Client: A loop phenylalanine stands out at the site on my target, a SpoVT-AbrB domain-containing protein from Thermoprotei.

The target sequence: MSLSFVGRVDFKGRITIPLPIRDLLGIYEGATVMIYADLDERSIKIKPVQPMGVLTKISRECGERSCIGELIARLEKLEGFKDLVEIRCTRNLKGYKCYAIALISQQYIEKLKSGEGYTIEILK

My starting minibinder, 84 residues long: DESGFSARELAALRRIARRRARRLARLDGDPEAEEEVTNFLLRRLAAILNSKDPDTFALLELSAERDPEDAATLRALIRERLRQ

Predicted structure:
């Protein structure tokens, strides 16, 4: 690709990313980017942050004791796990219920299945 | 994992992980469960910082805005890993 442009850095250190580059890379108003310095090449790389994943609730009913350790072990084995948003265990009259809300990469969502005592629920 | 971090860095990461565990978790005051969540979050932070994956660094940096007490420390850890 030989797409190139000339830009100017202003007094605050800002530069405009040319519109054709923004369109090509899907960088729109409000997008978050990571900015890297490559000192060997004396260059700057700008990469869009991949949007989220899908919020997913993973839950299990436990007996008279919390099953948080088993839930954590399950999370560590999930393909596509990106981040933990919430984790809760609460006790009611029938025992403990535990759940986690995790951010999971889109490409792995269809591989997630309820089973082994866990309920998987995709949240929108 | 925890490899590649000094004892000072690991202590800082554990403090961040514990503060996050207290914010993210509702565990009926169970200190053993809180410690398990803290250890999980510590492992996640270490793995992210060692991966040098820009997408996960960006998510980590955005998350620092929700933890102002740790934001400067977390950003410094990110910068040090990028320098290496």
């Amino acid at each position: 690709m030989s797409l190139s442009f000339v830009g100017r850095v202003d007094f605050k250190g800002r530069i405009t990313i040319p519109l054709p580059i923004r369109d090509l890379l899907g960088i729109y108003e409000g997008a978050t980017v990571m900015i890297y310095a490559d000192l060997d090449e004396r260059s700057i790389k700008i990469k869009p942050v991949q949007p989220m994943g899908v919020l997913t609730k993973i839950s299990r009913e436990c007996g008279e004791r919390s099953c948080i350790g088993e839930l954590i072990a399950r999370l560590e084995k999930l393909e596509g796990f990106k981040d933990l948003v919430e984790i809760r265990c609460t006790r009611n009259l029938k025992g403990y219920k535990c759940y986690a809300i995790a951010l999971i990469s889109q490409q792995y969502i269809e591989k997630l299945k309820s089973g082994e005592g866990y309920t998987i629920e995709i949240l929108k | 994992d925890e490899s590649g971090f000094s004892a000072r860095e690991l202590a800082a990461l554990r403090r961040i992980a514990r503060r996050r565990a207290r914010r993210l978790a509702r565990l009926d005051g169970d200190p053993e469960a809180e410690e398990e969540v803290t250890n999980f979050l510590l492992r996640r932070l270490a793995a992210i910082l060692n991966s040098k994956d820009p997408d996960t660094f960006a998510l980590l940096e955005l998350s620092a805005e929700r933890d102002p007490e740790d934001a400067a420390t977390l950003r410094a850890l990110i910068r040090e890993r990028l320098r290496q």

How do they meet?

Consultant: All structures and binding changes here are computed predictions, with no laboratory measurement behind them. That phenylalanine, target F81, joins I72, L75, E76 and L84 around binder F40. Binder L24 and R26 form backbone hydrogen bonds with the target strand carrying I87 and C89, and binder R43 pairs with target E76. Each mutant is compared with the template, the best design so far.

Client: Is L24->I with E36->Q and L62->R likely to harm binding?

Consultant: No, it is predicted to help, and becomes the template. Binder I24 keeps the backbone bond to target I87 and rests against L84 as well as V85. Binder Q36 stays peripheral, R62 has no steady partner, and R20 gains a salt bridge to target D83. Isoleucine, branched near the backbone, may fit this strand better, though its contribution isn't isolated.

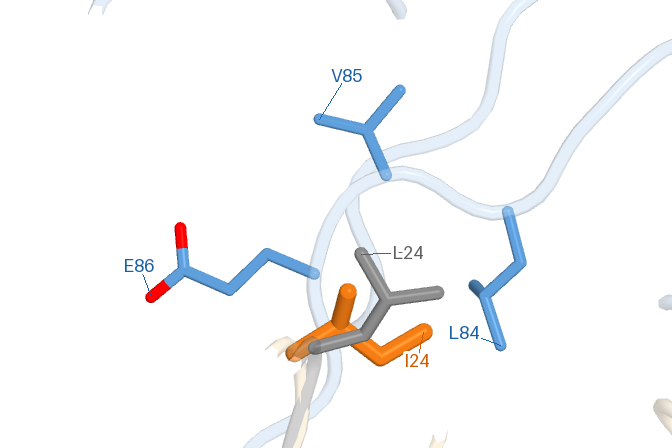
L24->I beside target L84, V85 and E86, with the old side chain gray, the new one orange and target residues blue. Throughout, dashed lines are the polar contacts of just the one model drawn; the text follows the consensus of the predictions, so the two can differ.

Client: Which way does binding move with F40->Y, R44->K and L59->A?

Consultant: Sharply downward, in the prediction. The binder shifts, Y40 loses target L75, and A59 loses target M52. Binder K44 trades contact with target F81 for polar bonds to K82 and D83. Those bonds probably cannot replace the lost hydrophobic contacts, and tyrosine's hydroxyl may suit the greasy patch poorly.

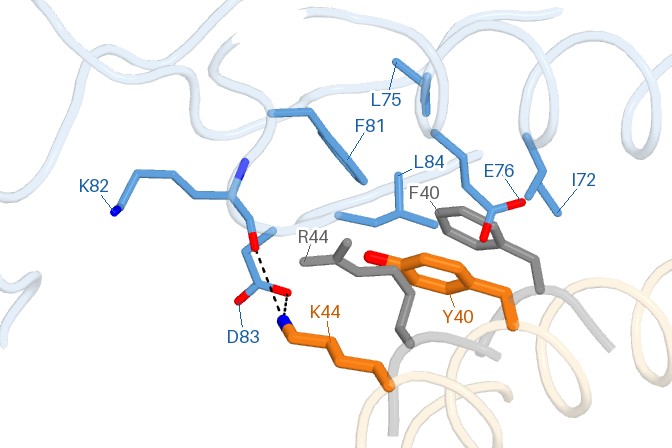
F40->Y and R44->K among target I72, L75, F81, K82 and D83.

Client: How does I24->H with L59->P and E65->T rank against the template?

Consultant: The template is predicted to bind far more strongly. Binder H24 still hydrogen-bonds to the strand but loses target L84, while P59 loses target M52. Binder position 65 stays out of contact. A polar ring at 24 and a proline within the third helix are both plausible culprits.

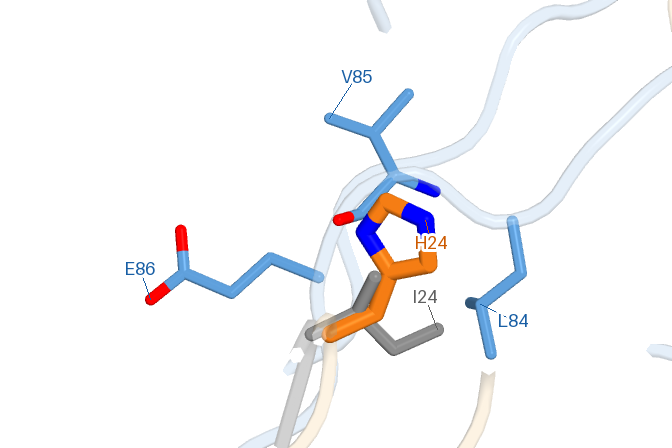
I24->H beside target L84, V85 and E86.

Client: What do R26->M, L27->P and R62->L do to affinity?

Consultant: They lower the predicted affinity. Binder M26 still lies against target R88, but the backbone bonds to I87 and C89 disappear. Binder P27 loses its contacts, and L62 only grazes the target. Proline's constrained backbone may pull the loop away from the strand.

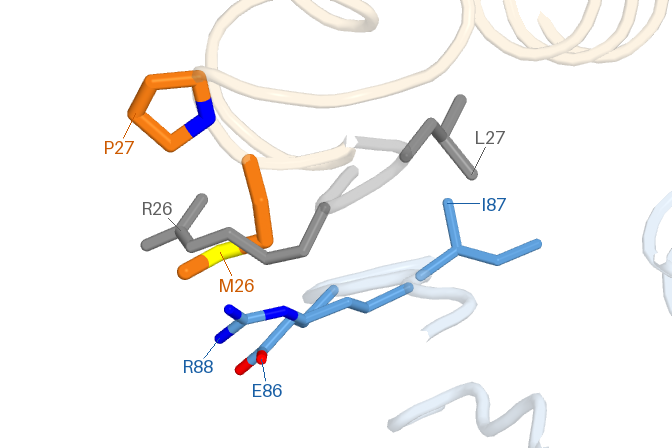
R26->M and L27->P near target E86, I87 and R88.

Client: Would I regret ordering A33->K, L59->S and E65->A?

Consultant: Probably, since modelled binding gets worse. Binder K33 reaches target S66 and I68, but S59 loses target M52 and the binder moves; its A65 has no partner. The new contacts may not compensate for removing leucine's hydrophobic surface.

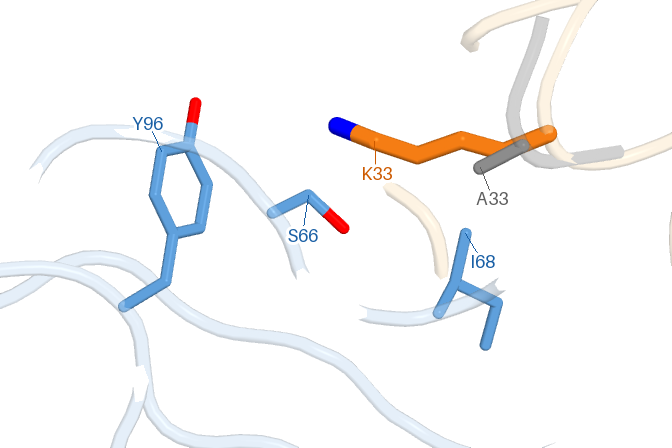
A33->K beside target S66, I68 and Y96.

Client: Are R20->L, V37->Y and E65->T likely to hurt?

Consultant: Yes, the predicted harm is large. This mutant cannot be placed reliably, so its contacts are unknown. In the template, binder R20 pairs with target D83, and binder V37 fits against target I68 and I87. Lost charge or crowding by tyrosine could be responsible.

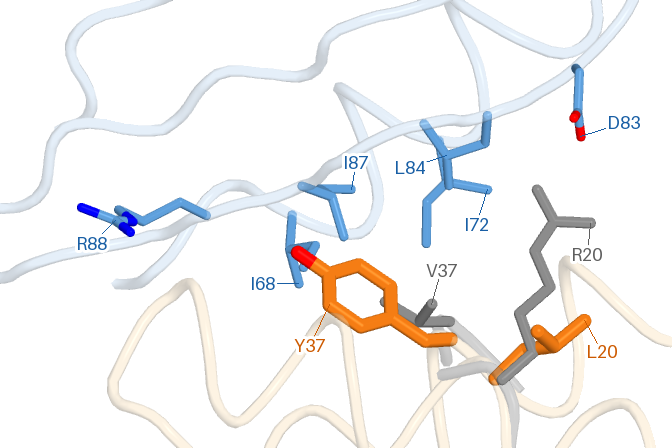
V37->Y and R20->L laid onto the template's pose, near target I68, I72, D83 and I87.

Client: In which direction do R20->K, I24->Y, R26->L and R43->E take binding?

Consultant: Steeply down, as computed. The binder repositions, Y24 leaves target L84 and V85, and binder positions 24 and 26 lose their backbone bonds. The salt bridges to target D83 and E76 also go. Disrupted strand pairing probably matters, and binder E43 may repel target E76.

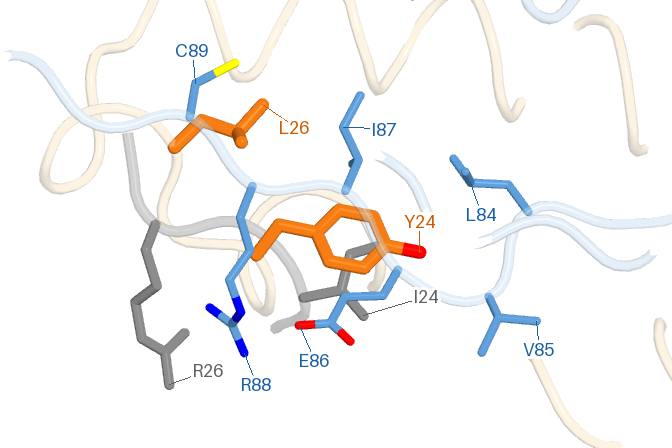
I24->Y and R26->L along target L84 through C89.

Client: Which binds more strongly, the template or I24->V with Q36->E and R62->A?

Consultant: Neither; their predictions look equivalent, so the template stays. Binder V24 preserves isoleucine's contacts, suggesting that a smaller branched side chain also fits. In a shifted arrangement, binder E36 pairs with target R65 while binder R20 loses target D83, possibly an even trade. Binder A62 only skims the surface.

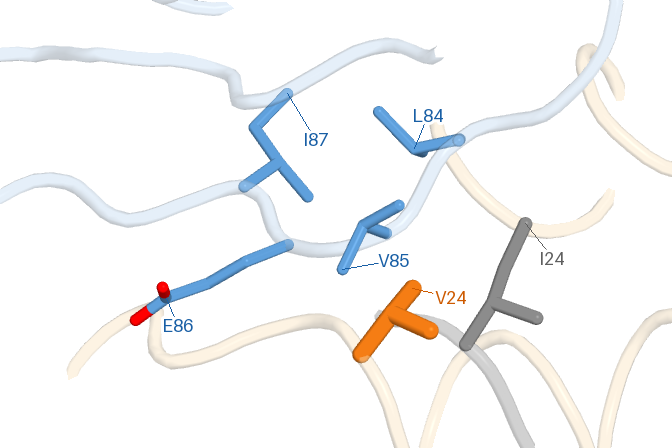
I24->V beside target L84 through I87.

Client: What happens to affinity with I24->L, Q36->A, V37->L and R66->L?

Consultant: It is expected to fall. Binder L24 keeps the strand contacts, L37 meets target I72 instead of I68, and binder A36 and L66 contribute little contact. As the binder shifts, its L27 loses target R88 and C89, and its F40 loses target L84. Either leucine, at 24 or 37, may alter the seating.

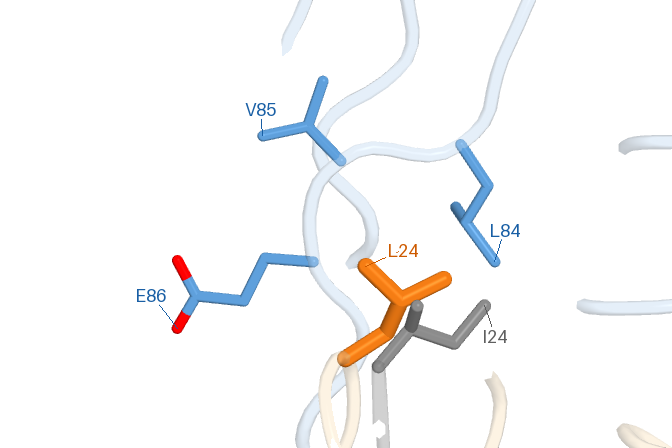
I24->L beside target L84, V85 and E86.

Client: Would R26->Y, L27->N, R43->G and E65->M be an order to regret?

Consultant: Probably; predicted binding weakens. Binder Y26 keeps the backbone bond to target I87 but not C89, and polar N27 only brushes that cysteine. Binder G43 cannot bridge to target E76, and binder M65 adds only a glancing contact. Both loop and helix seem to lose their grip.

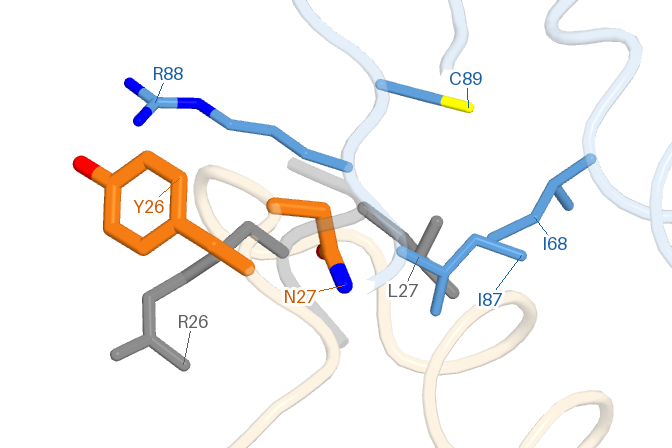
R26->Y and L27->N near target I68, I87, R88 and C89.

Client: Is harm likely from R20->K, A33->M, T56->D and R66->E?

Consultant: No, a benefit is predicted, and this becomes the template. Where alanine scarcely reaches target I68, binder M33 lies against target R65, I68 and Y96. Binder K20 keeps the bridge to target D83, binder D56 adds one to target K82, and binder E66 remains free. Binder D30 and E32 also pair with target R65. Fuller packing and complementary charges may both help.

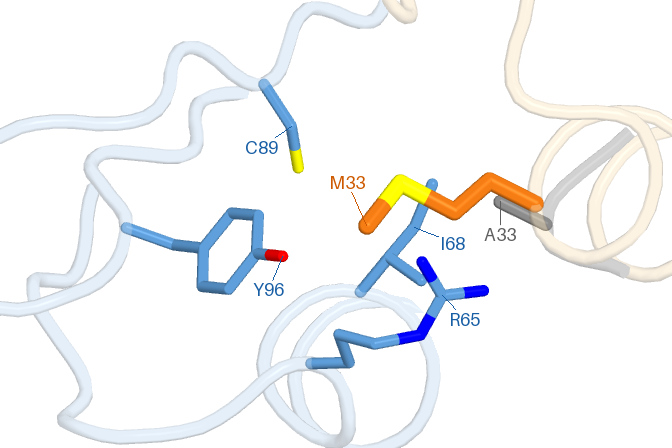
A33->M among target R65, I68, C89 and Y96.

Client: Which way does binding go with R44->H, L59->I and L77->F?

Consultant: Upward, by prediction, so all three carry forward. Binder H44 stays against target F81 and adds a hydrogen bond to the backbone of K82. Binder I59 contacts target K82 and D83, where leucine meets P51 and K82. Binder F77 is off the interface. A closer fit around target K82 may explain the gain.

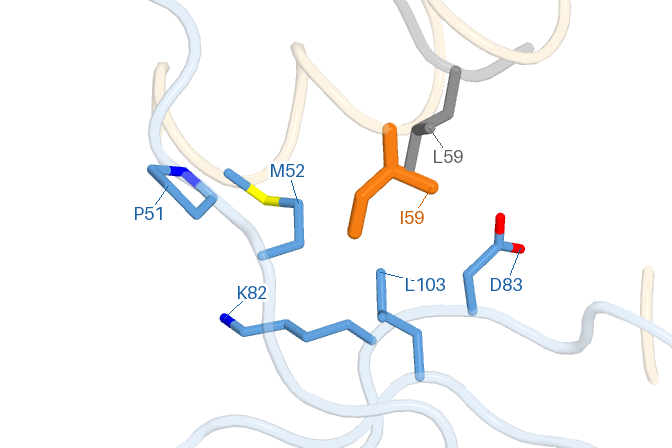
L59->I near target P51, M52, K82 and D83.

Client: Where does K20->E with A58->Q and E61->R rank?

Consultant: Below the template in predicted binding. Binder E20 loses the salt bridge to target D83, and binder Q58 loses target V49, while R61 finds no partner. Reversing the charge near an aspartate is a plausible cost, as is replacing a small nonpolar contact.

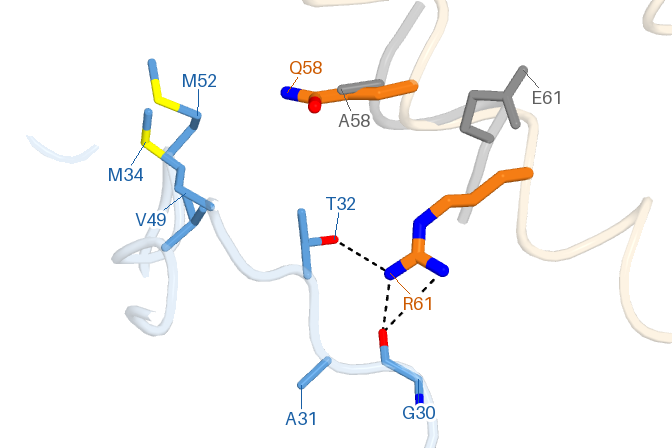
A58->Q and E61->R near target T32, M34, V49 and M52.

Client: How do I24->M, A25->G, R26->I and D28->Q affect affinity?

Consultant: Computed affinity drops greatly. Binder M24 and I26 lose the backbone bonds to target I87 and C89, binder L27 loses target R88 and C89, and Q28 loses even aspartate's faint contacts. Flexible G25 may further loosen a binder segment that seems to need a precise shape.

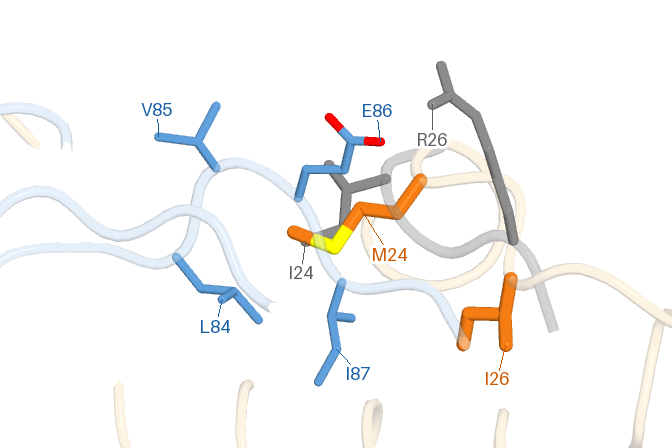
I24->M and R26->I along target L84 through I87.

Client: Would I regret A12->E, N39->D and R75->Q?

Consultant: Not really; predicted binding is about unchanged, and the template stays. None of these binder positions holds a steady contact before or after, which probably explains their tolerance of altered charge.

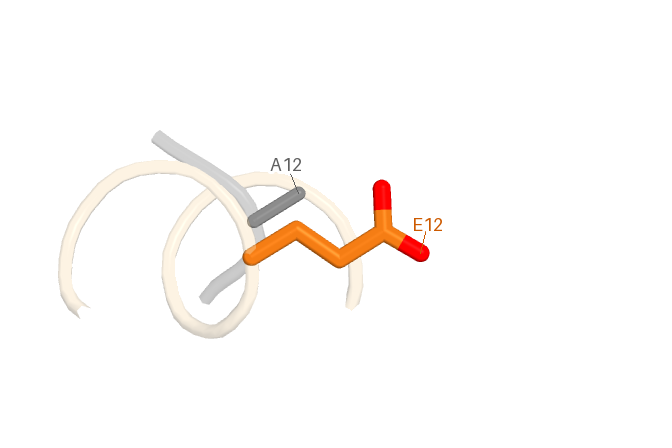
A12->E, with no target residue close enough to draw.

Client: Are I24->Y, L27->F and L82->M likely to be damaging?

Consultant: Yes, severely, the prediction says. Binder Y24 keeps the same partners, so its contacts don't explain the drop. Binder F27 retains target I68 but loses R88 and C89, and binder M82 loses target Y36. Aromatic rings may be too bulky along this strand.

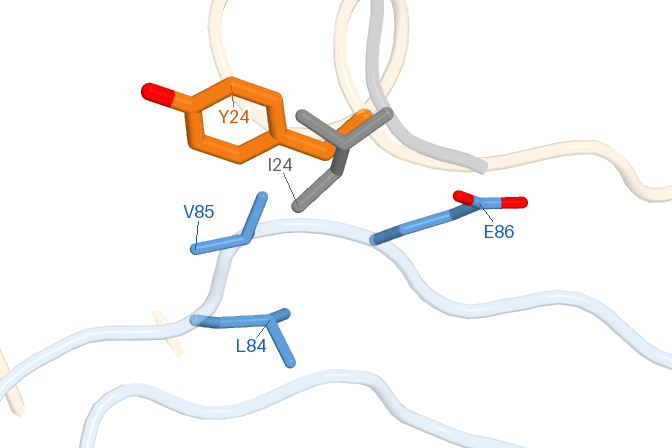
I24->Y beside target L84, V85 and E86.

Client: Does binding rise or fall with I24->N, A25->V and D30->Y?

Consultant: It is predicted to fall a long way. Binder N24 loses target L84, while binder Y30 exchanges a salt bridge for packing against target R65, C89 and Y96. Binder V25 settles against target I87, but binder R26 and L27 both let go of target C89. Extra packing apparently cannot replace the original loop arrangement.

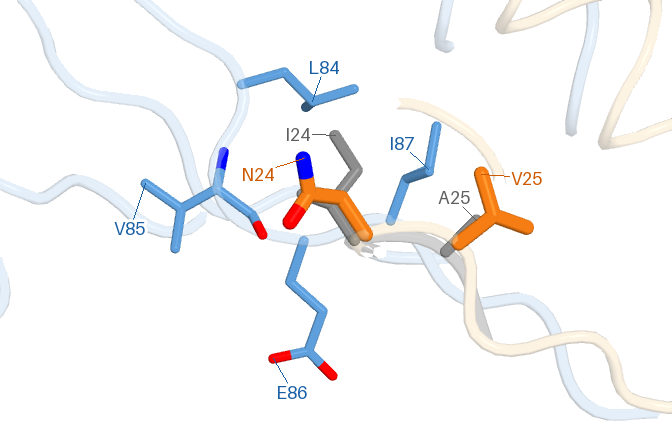
I24->N and A25->V along target L84 through I87.

Client: Which is stronger, the template or E32->W, P54->I, A58->G and I59->E together?

Consultant: The template, as modelled. Binder W32 spreads over target R65, S66 and I68 but forfeits a salt bridge. Binder I54 and G58 lose target Y36 and V49, respectively. Binder E59 puts a negative charge beside target D83, where repulsion is likely.

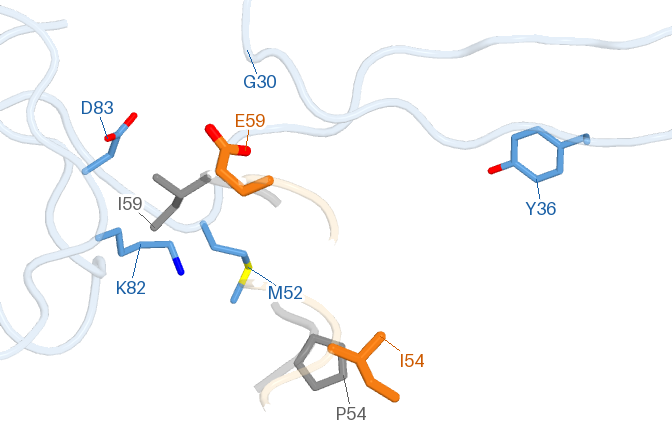
I59->E and P54->I near target Y36, M52, K82 and D83.

Client: What do R26->F, D28->N and H44->N do to affinity?

Consultant: Predicted affinity falls sharply. Binder N28 takes over hydrogen bonding to the backbone of target I87 and C89, while binder F26 moves to target L39 and binder I24 leaves target L84 and V85. Binder N44 preserves histidine's contacts, which points to the displaced loop as the likelier cause.

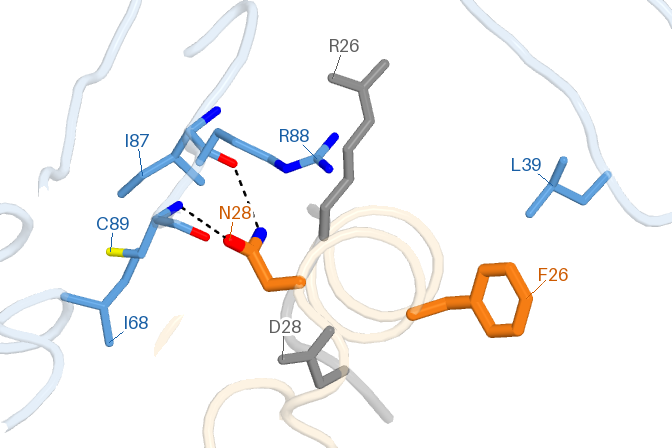
R26->F and D28->N near target L39, I87, R88 and C89.

Client: Which design is best overall?

Consultant: The template carrying R20->K, L24->I, A33->M, E36->Q, R44->H, T56->D, L59->I, L62->R, R66->E and L77->F. It is predicted to bind far better than the start, with a confidently modelled interface.

Its sequence: DESGFSARELAALRRIARRKARRIARLDGDPEMEEQVTNFLLRHLAAILNSKDPDDFAILERSAEEDPEDAATLRAFIRERLRQ

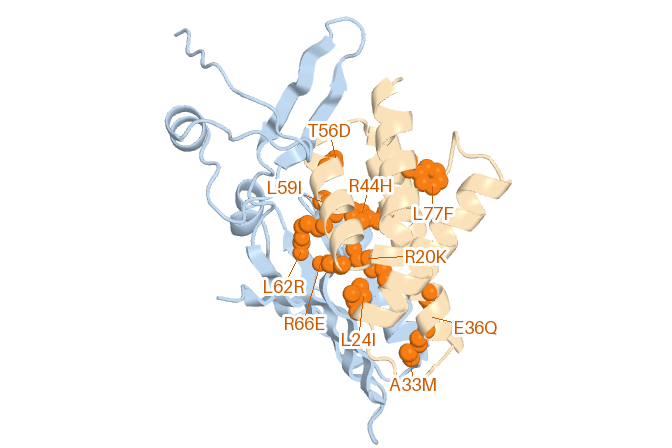
The final complex, with the target pale blue, the binder pale orange and side chains that differ from the start as orange spheres.

Client: What does this target want from a binder?

Consultant: The substitutions come in groups, so individual preferences are inferences. Above all, the predictions favor backbone pairing between binder positions 24 and 26 and target I87 and C89. That goes with isoleucine or valine at binder 24, against target L84 and V85, and with keeping binder R26 and L27.

They also favor a hydrophobic face on the binder's second helix: M33 against target I68 and Y96, compact V37 against target I87, and F40 in the patch around target F81, with binder H44 alongside. On the third helix, nonpolar P54, A58 and I59 extend the contact. Around these, charges should complement the target: binder K20 and R62 for D83, R43 for E76, D56 for K82, and D30 and E32 for R65.

The predictions disfavor aromatic or polar side chains at binder 24, reshaping the loop that follows, enlarging 37 or 40, reversing the charge at 20 or 43, and small, acidic or proline residues at 59.